Scientist: The target is a pentatricopeptide repeat-containing protein from Mesangiospermae: MDYHLNKGDMKSVVYCVDRGMKKGKSHARIWLPPPNVVKSIMQYFEDKKDVNGAEKFIEVLKTVQPELPTEVFEALIRTYAASGKTSPGMRLRLKMENATVNEATEKLLDQVCAE

The starting nanobody is: QVQLQESGGGLVQAGGSLRLSCAASGGTSDIYIMAWFRQAPGKAREFAAGIEWDSGSTDYEDSVKGRFTISRDNAKNTMYLQMNSLKPEDTAVYYCAAGEPYYFVILEIRAMYKYWGKGTQVTVSS

Predicted complex (target, then binder):
Amino acid sequence: MDYHLNKGDMKSVVYCVDRGMKKGKSHARIWLPPPNVVKSIMQYFEDKKDVNGAEKFIEVLKTVQPELPTEVFEALIRTYAASGKTSPGMRLRLKMENATVNEATEKLLDQVCAE
Amino acid sequence: QVQLQESGGGLVQAGGSLRLSCAASGGTSDIYIMAWFRQAPGKAREFAAGIEWDSGSTDYEDSVKGRFTISRDNAKNTMYLQMNSLKPEDTAVYYCAAGEPYYFVILEIRAMYKYWGKGTQVTVSS
């Protein structure tokens, strides 16, 4: 993978992960973002076509909640589609996550799941 | 309840400088990020500069990088925006914003900010 493709994304992801990983330090309260903020973060990555950032955010979310809303996966799939990147195991992943995506997102899965 | 008060706006000629201040009061223990957003006439309110309060990490919108510097004074609960080399395009109402300590933070996302000041006008004449 070309390192330059992730330079801006890497900075954003590192910043967010560092923030999340400090919950055991001097911060008295570190909060799970409410649903509207989660949606805005996923939209941000979709607008940036930043699959790596979106995946890292989902990884952070899963450290604090084992089951994510279907809408998170819908936004992830749109981000893959917008970036031209693929995830061949995405249908299996959705099954493992118990996520039934909407019709518009389902239409993207042939593209996203391609080799 | 967190309250934010901006000051330091005004009229300045192109090429000039201004320093904005934003004083935070009330329940400031809930503040982990702060930012300046700006709204030019007829445009949406857009991110200009932001800072993580504890780490001091900053982020800037591309058009202001190298000209604007955001900083903080933890003892006074005050954020500053030093604006140098001002251009007519910088004319806007500048809003102070503050946000809660979420597990995941992106400074430029407007939804991260729960508390907002009333804004201060900056006018840059040509």

Colleague: None of these binders has been made or tested, so every structure and binding effect is a prediction.

Scientist: Numbering sequentially along each chain, is the interaction likely to be reinforced by Val105Asp in the binder's CDR3?

Colleague: No, likely badly undermined. Val105 only grazes the target's Tyr15, yet with aspartate no reliable binding pose emerges. So slight a contact hardly explains that, though burying a charge may be costly.

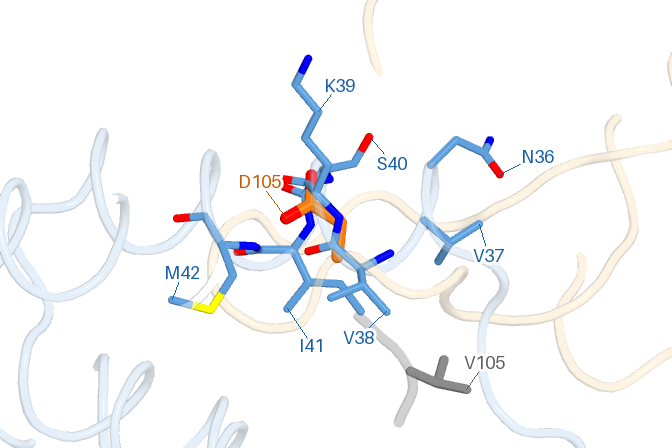
Val105Asp overlaid on the earlier pose near target residues Asn36 to Met42, with the old side chain gray, the new orange and the target blue. Throughout, dashed lines are the polar contacts of just the one model drawn; some don't hold up in repeat predictions, and the text doesn't count them.

Scientist: Is the Ile106Asn mutant worse at binding than the incumbent, our best design so far?

Colleague: Yes, it's predicted to be far worse. Ile106 in CDR3 rests against the target's helical Tyr44 and Phe45, while the mutant has no dependable pose. A polar amide is probably a poor partner for those aromatic rings.

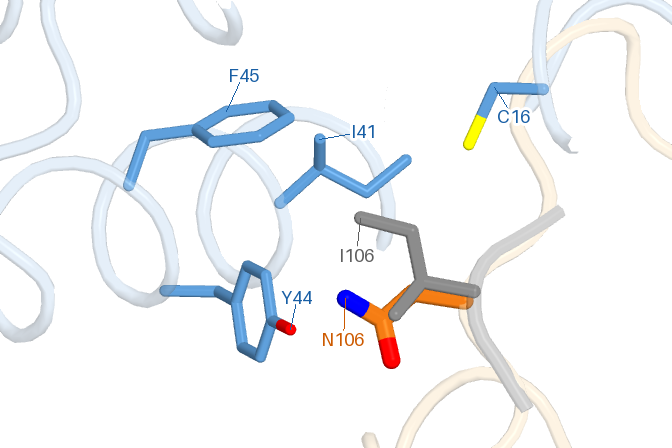
Ile106Asn overlaid on the earlier pose, with target Ile41, Tyr44 and Phe45.

Scientist: Quick sanity check on Asp30Trp in CDR1: gain, loss, or wash?

Colleague: A predicted wash, so aspartate stays. Neither side chain holds a steady contact with the target. The pose shifts and the binder's Tyr32 meets the target's Cys16, without evident benefit.

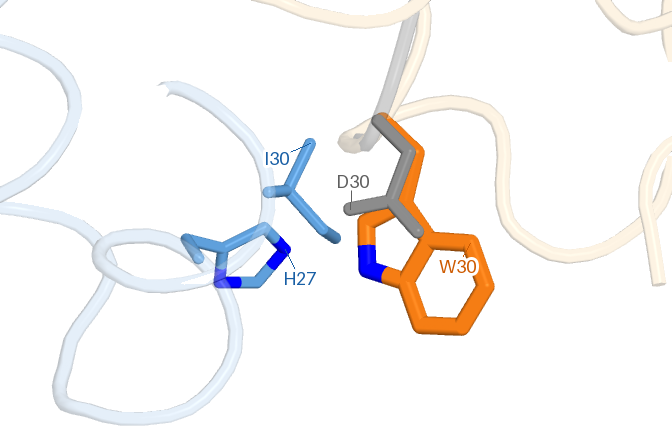
Asp30Trp in the mutant's pose, with target His27 and Ile30.

Scientist: Would you classify binding with Tyr102Arg in CDR3 as increased, decreased, or unchanged?

Colleague: Sharply decreased, in the prediction. Tyr102 lies against the target's Pro33, Pro34 and Val37, whereas arginine leaves the pose uncertain. Aromatic rings stack well on prolines, and a flexible, charged chain presumably cannot substitute.

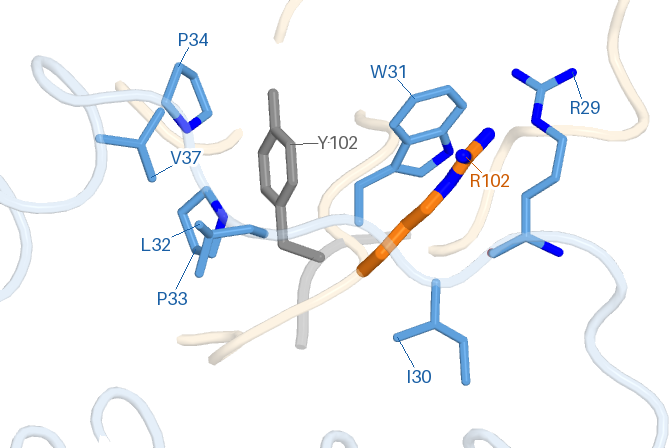
Tyr102Arg overlaid on the earlier pose, with target Pro33, Pro34 and Val37.

Scientist: Is the effect of Ser57Thr in CDR2 on affinity positive, negative, or null?

Colleague: Roughly null as modelled, so we keep serine. It touches the target's Tyr15, while threonine, in a shifted pose, has no lasting contact. That contact seems dispensable.

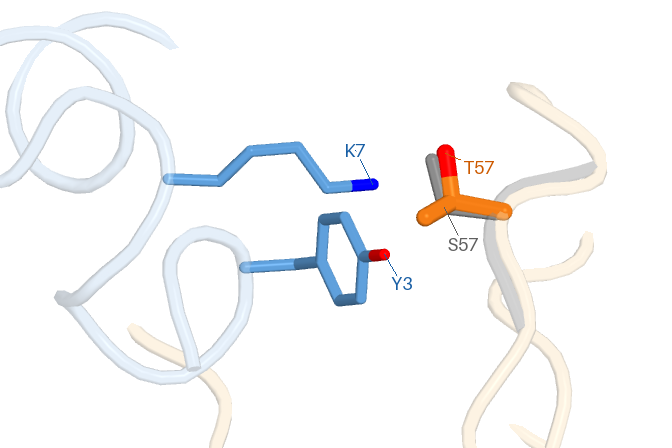
Ser57Thr in the mutant's pose, with target Tyr3 and Lys7.

Scientist: Is Glu100Pro in CDR3 likely to be harmful to binding?

Colleague: No, likely beneficial, and it becomes the incumbent. Glutamate has no steady partner, but proline sits against Trp31 in a target loop. As the pose adjusts, the binder's Lys114 also reaches Trp31 and its Ala111 meets the target's Val37, although its Tyr103 stops packing against Trp31 and Leu32. Proline may both supply a nonpolar surface and stiffen CDR3.

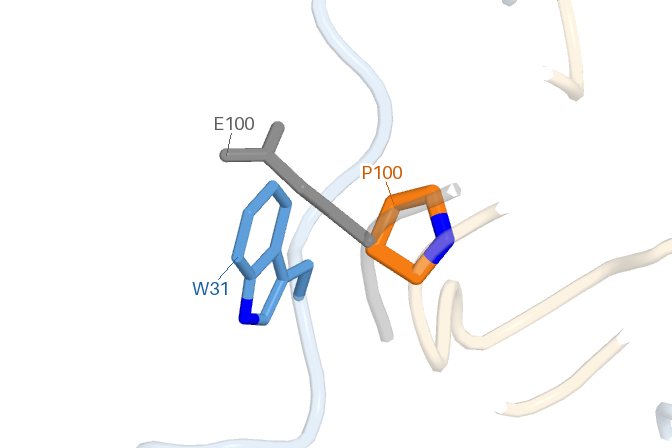
Glu100Pro beside target Trp31.

Scientist: Is the interaction likely to be strengthened by Ile109Glu in CDR3?

Colleague: No, likely much weakened. Ile109 nestles against Ser40, Ile41 and Tyr44 on a target helix, and with glutamate no convincing pose is found. A carboxylate there would probably shed water without finding a compensating charge.

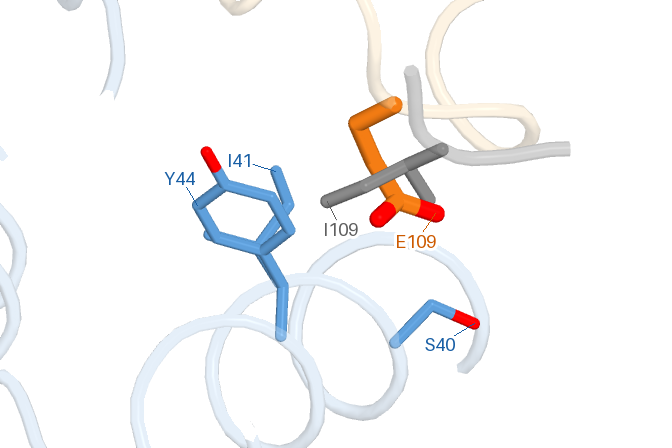
Ile109Glu with target Ser40, Ile41 and Tyr44.

Scientist: Does the Ser55Thr mutant, in CDR2, bind worse than the incumbent?

Colleague: No, they're predicted to be comparable, and serine stays. Neither residue engages the target consistently. Elsewhere, the binder's Tyr103 regains the target's Leu32 and its Glu108 forms a salt bridge with the target's Lys48, to no clear advantage.

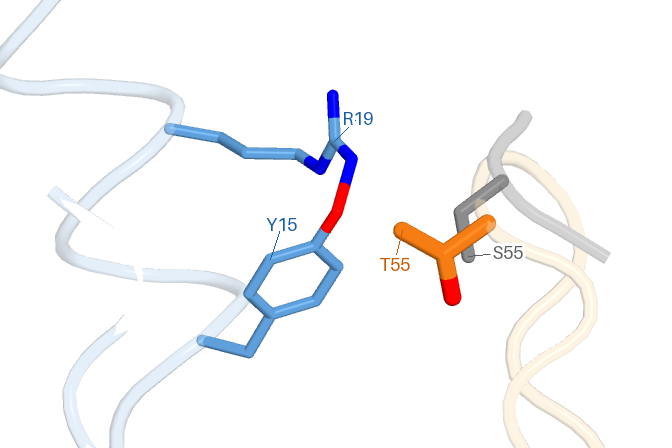
Ser55Thr with target Tyr15 and Arg19.

Scientist: What about Pro100Thr: gain, loss, or wash?

Colleague: A large predicted loss. Threonine gives up proline's contact with the target's Trp31, and the pose moves. The binder also loses the backbone hydrogen bond from Pro101 to Trp31, and its Tyr103 and Phe104 leave the target's Ile30 and Ile41, respectively. This suggests Pro100 helps position its neighbors.

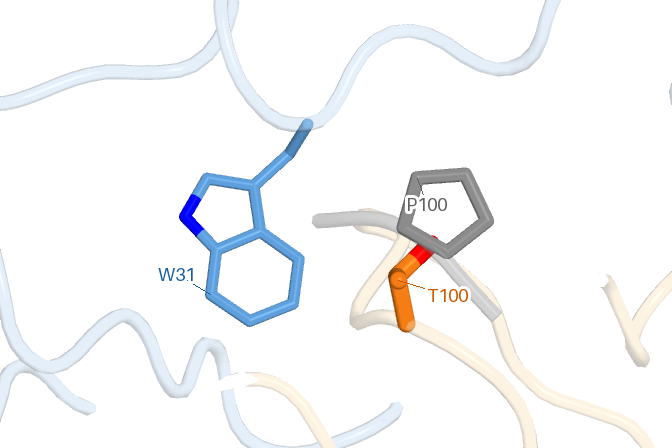
Pro100Thr beside target Trp31.

Scientist: Is binding increased, decreased, or unchanged with Ser55Met?

Colleague: Essentially unchanged, by prediction, so again we keep serine. Where serine has no steady contact, methionine just brushes the target's Lys22. The pose shifts, bringing the binder's Tyr103 against the target's Leu32 and Pro33, but position 55 itself seems peripheral.

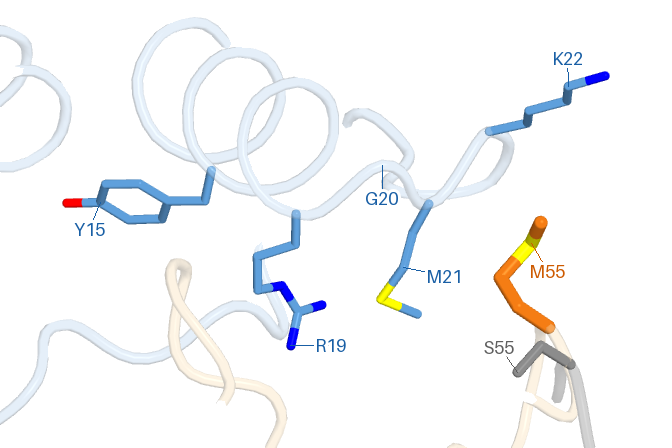
Ser55Met with target Tyr15, Arg19 and Lys22.

Scientist: Is the effect of Tyr102Lys positive, negative, or null?

Colleague: Strongly negative for predicted affinity. In the incumbent, Tyr102 spans the target's Trp31, Pro33, Pro34 and Val37. Lysine, like arginine, yields no trustworthy pose, again suggesting that this nonpolar patch prefers a ring to a positive charge.

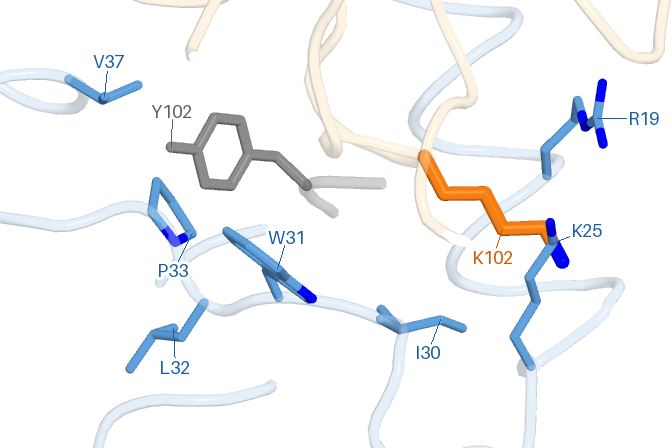
Tyr102Lys overlaid on the earlier pose, with target Trp31, Pro33 and Val37.

Scientist: Is Tyr103Glu in CDR3 likely to hurt binding?

Colleague: Yes, likely harmful. Tyr103 contacts the target's Ile30 and Val64 and makes a backbone hydrogen bond to its Trp31. Glutamate, in a shifted pose, only skims target residues 15 to 17, Ile30 and Trp31. The binder's Pro101 also loses its bond to Trp31, and its Met112 leaves the target's Val37. Charge appears ill suited to these greasy surroundings.

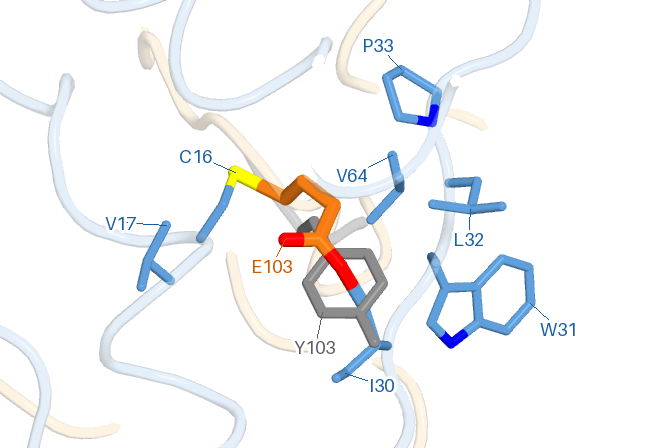
Tyr103Glu with target Ile30, Trp31 and Val64.

Scientist: Is the interaction likely to be reinforced by Leu107Pro in CDR3?

Colleague: Yes, likely reinforced, so this is our new incumbent. Leucine has no stable contact, whereas proline leans on the target's Tyr15. In the altered pose, the binder's Tyr32 also meets Tyr15 and its Tyr103 reaches the target's Leu32, while its Met112 leaves the target's Val37. Proline may help by restricting the loop's shape.

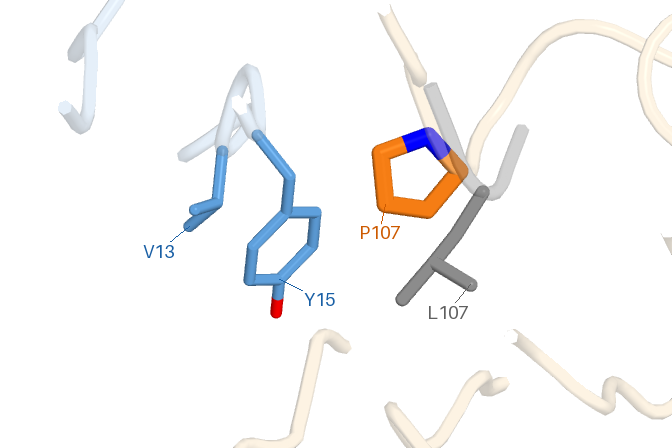
Leu107Pro with target Val13 and Tyr15.

Scientist: Is the Val105Met mutant a worse binder than that incumbent?

Colleague: Yes, far worse in the model. Val105 now packs against the target's Tyr15 and shares a backbone hydrogen bond with it. Methionine merely grazes the target's His4, the pose moves, and the binder's Tyr32 loses Tyr15 too. Since aspartate also fares badly, valine's compact, branched shape may matter as well as its nonpolar character.

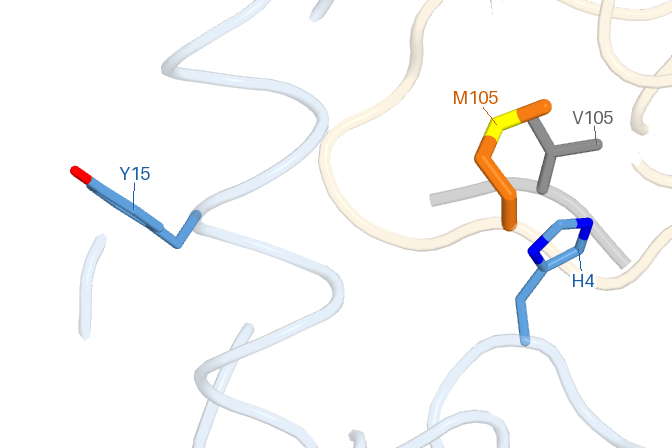
Val105Met with target His4 and Tyr15.

Scientist: And Tyr103Val: gain, loss, or wash?

Colleague: A predicted gain, and we carry it forward. Tyrosine touches target residues 30 to 33 and Val64, with backbone hydrogen bonds to the target's Val17 and Trp31. As the pose shifts, valine keeps Ile30, Pro33, Val64 and the Trp31 bond, and adds the target's Val60. It drops the other contacts, and the binder's Phe104 leaves the target's Val14. Taken with the glutamate result, this suggests a small nonpolar side chain fits best.

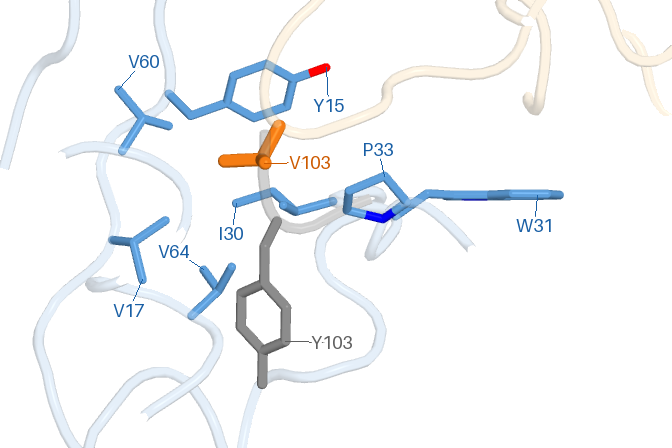
Tyr103Val with target Ile30, Pro33, Val60 and Val64.

Scientist: How would you classify binding with Pro100Ser: increased, decreased, or unchanged?

Colleague: Greatly decreased, as computed. Proline rests on the target's Trp31, but serine scarcely reaches the target's Arg29. The pose shifts, and the binder's Asp30, Pro101 and Lys114 all lose their packing against Trp31. Glutamate, threonine and serine all trail proline here, which points to its rigid ring.

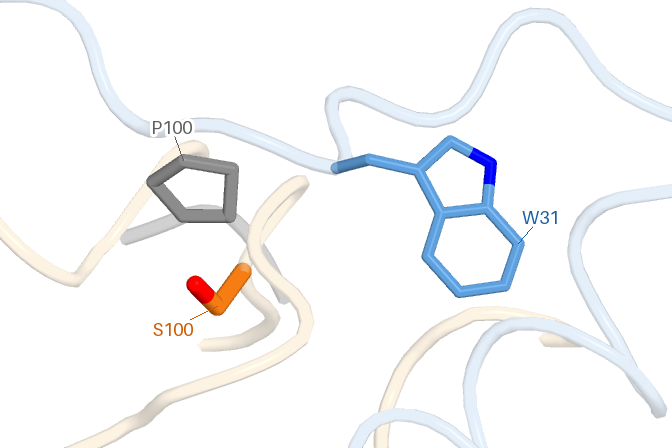
Pro100Ser beside target Trp31.

Scientist: Is the effect of Phe104Leu in CDR3 on affinity positive, negative, or null?

Colleague: Predicted to be strongly negative. Phe104 sits among the target's helical Ile41, Phe45, Lys56, Phe57 and Val60. Leucine, in a shifted pose, retains only Ile41 and Phe57 and picks up the target's Met21. Though hydrophobic, it is probably too small and not flat enough for this pocket.

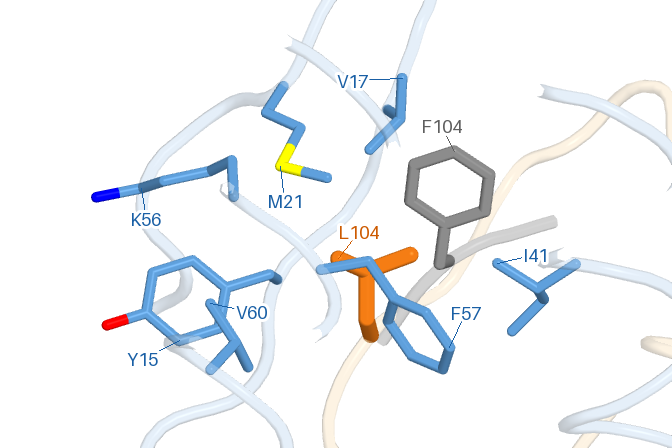
Phe104Leu with target Ile41, Lys56, Phe57 and Val60.

Scientist: Which design comes out best overall?

Colleague: The one combining Glu100Pro, Leu107Pro and Tyr103Val. It has a confidently modelled interface and is predicted to bind far better than the start: QVQLQESGGGLVQAGGSLRLSCAASGGTSDIYIMAWFRQAPGKAREFAAGIEWDSGSTDYEDSVKGRFTISRDNAKNTMYLQMNSLKPEDTAVYYCAAGPPYVFVIPEIRAMYKYWGKGTQVTVSS

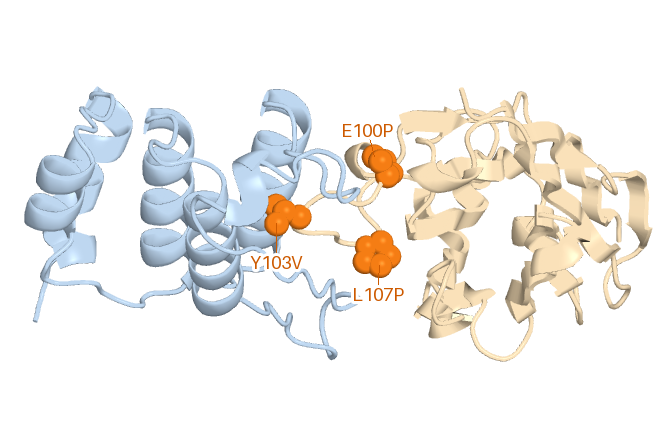
The final complex, with the target pale blue, the binder pale orange and the changed side chains as orange spheres.

Scientist: So what does this target want from a binder?

Colleague: The predictions favor a largely nonpolar CDR3 covering the target's Trp31 loop and neighboring helices. At that loop, they favor binder prolines at 100 and 101, tyrosine at 102 and valine at 103, with backbone hydrogen bonds from 101 and 103 to Trp31. Against the helices, they favor phenylalanine at 104 in the pocket around the target's Phe45 and Phe57, and isoleucines at 106 and 109 beside its Ile41 and Tyr44.

Binder Val105 and Pro107 are also preferred, perhaps for loop shape, since neither holds a steady contact in the final model. The changes tried at binder positions 30, 55 and 57 make little predicted difference. The predictions argue against charges at 102, 103, 105 and 109, polar residues at 100 and 106, a longer chain at 105, and shrinking Phe104.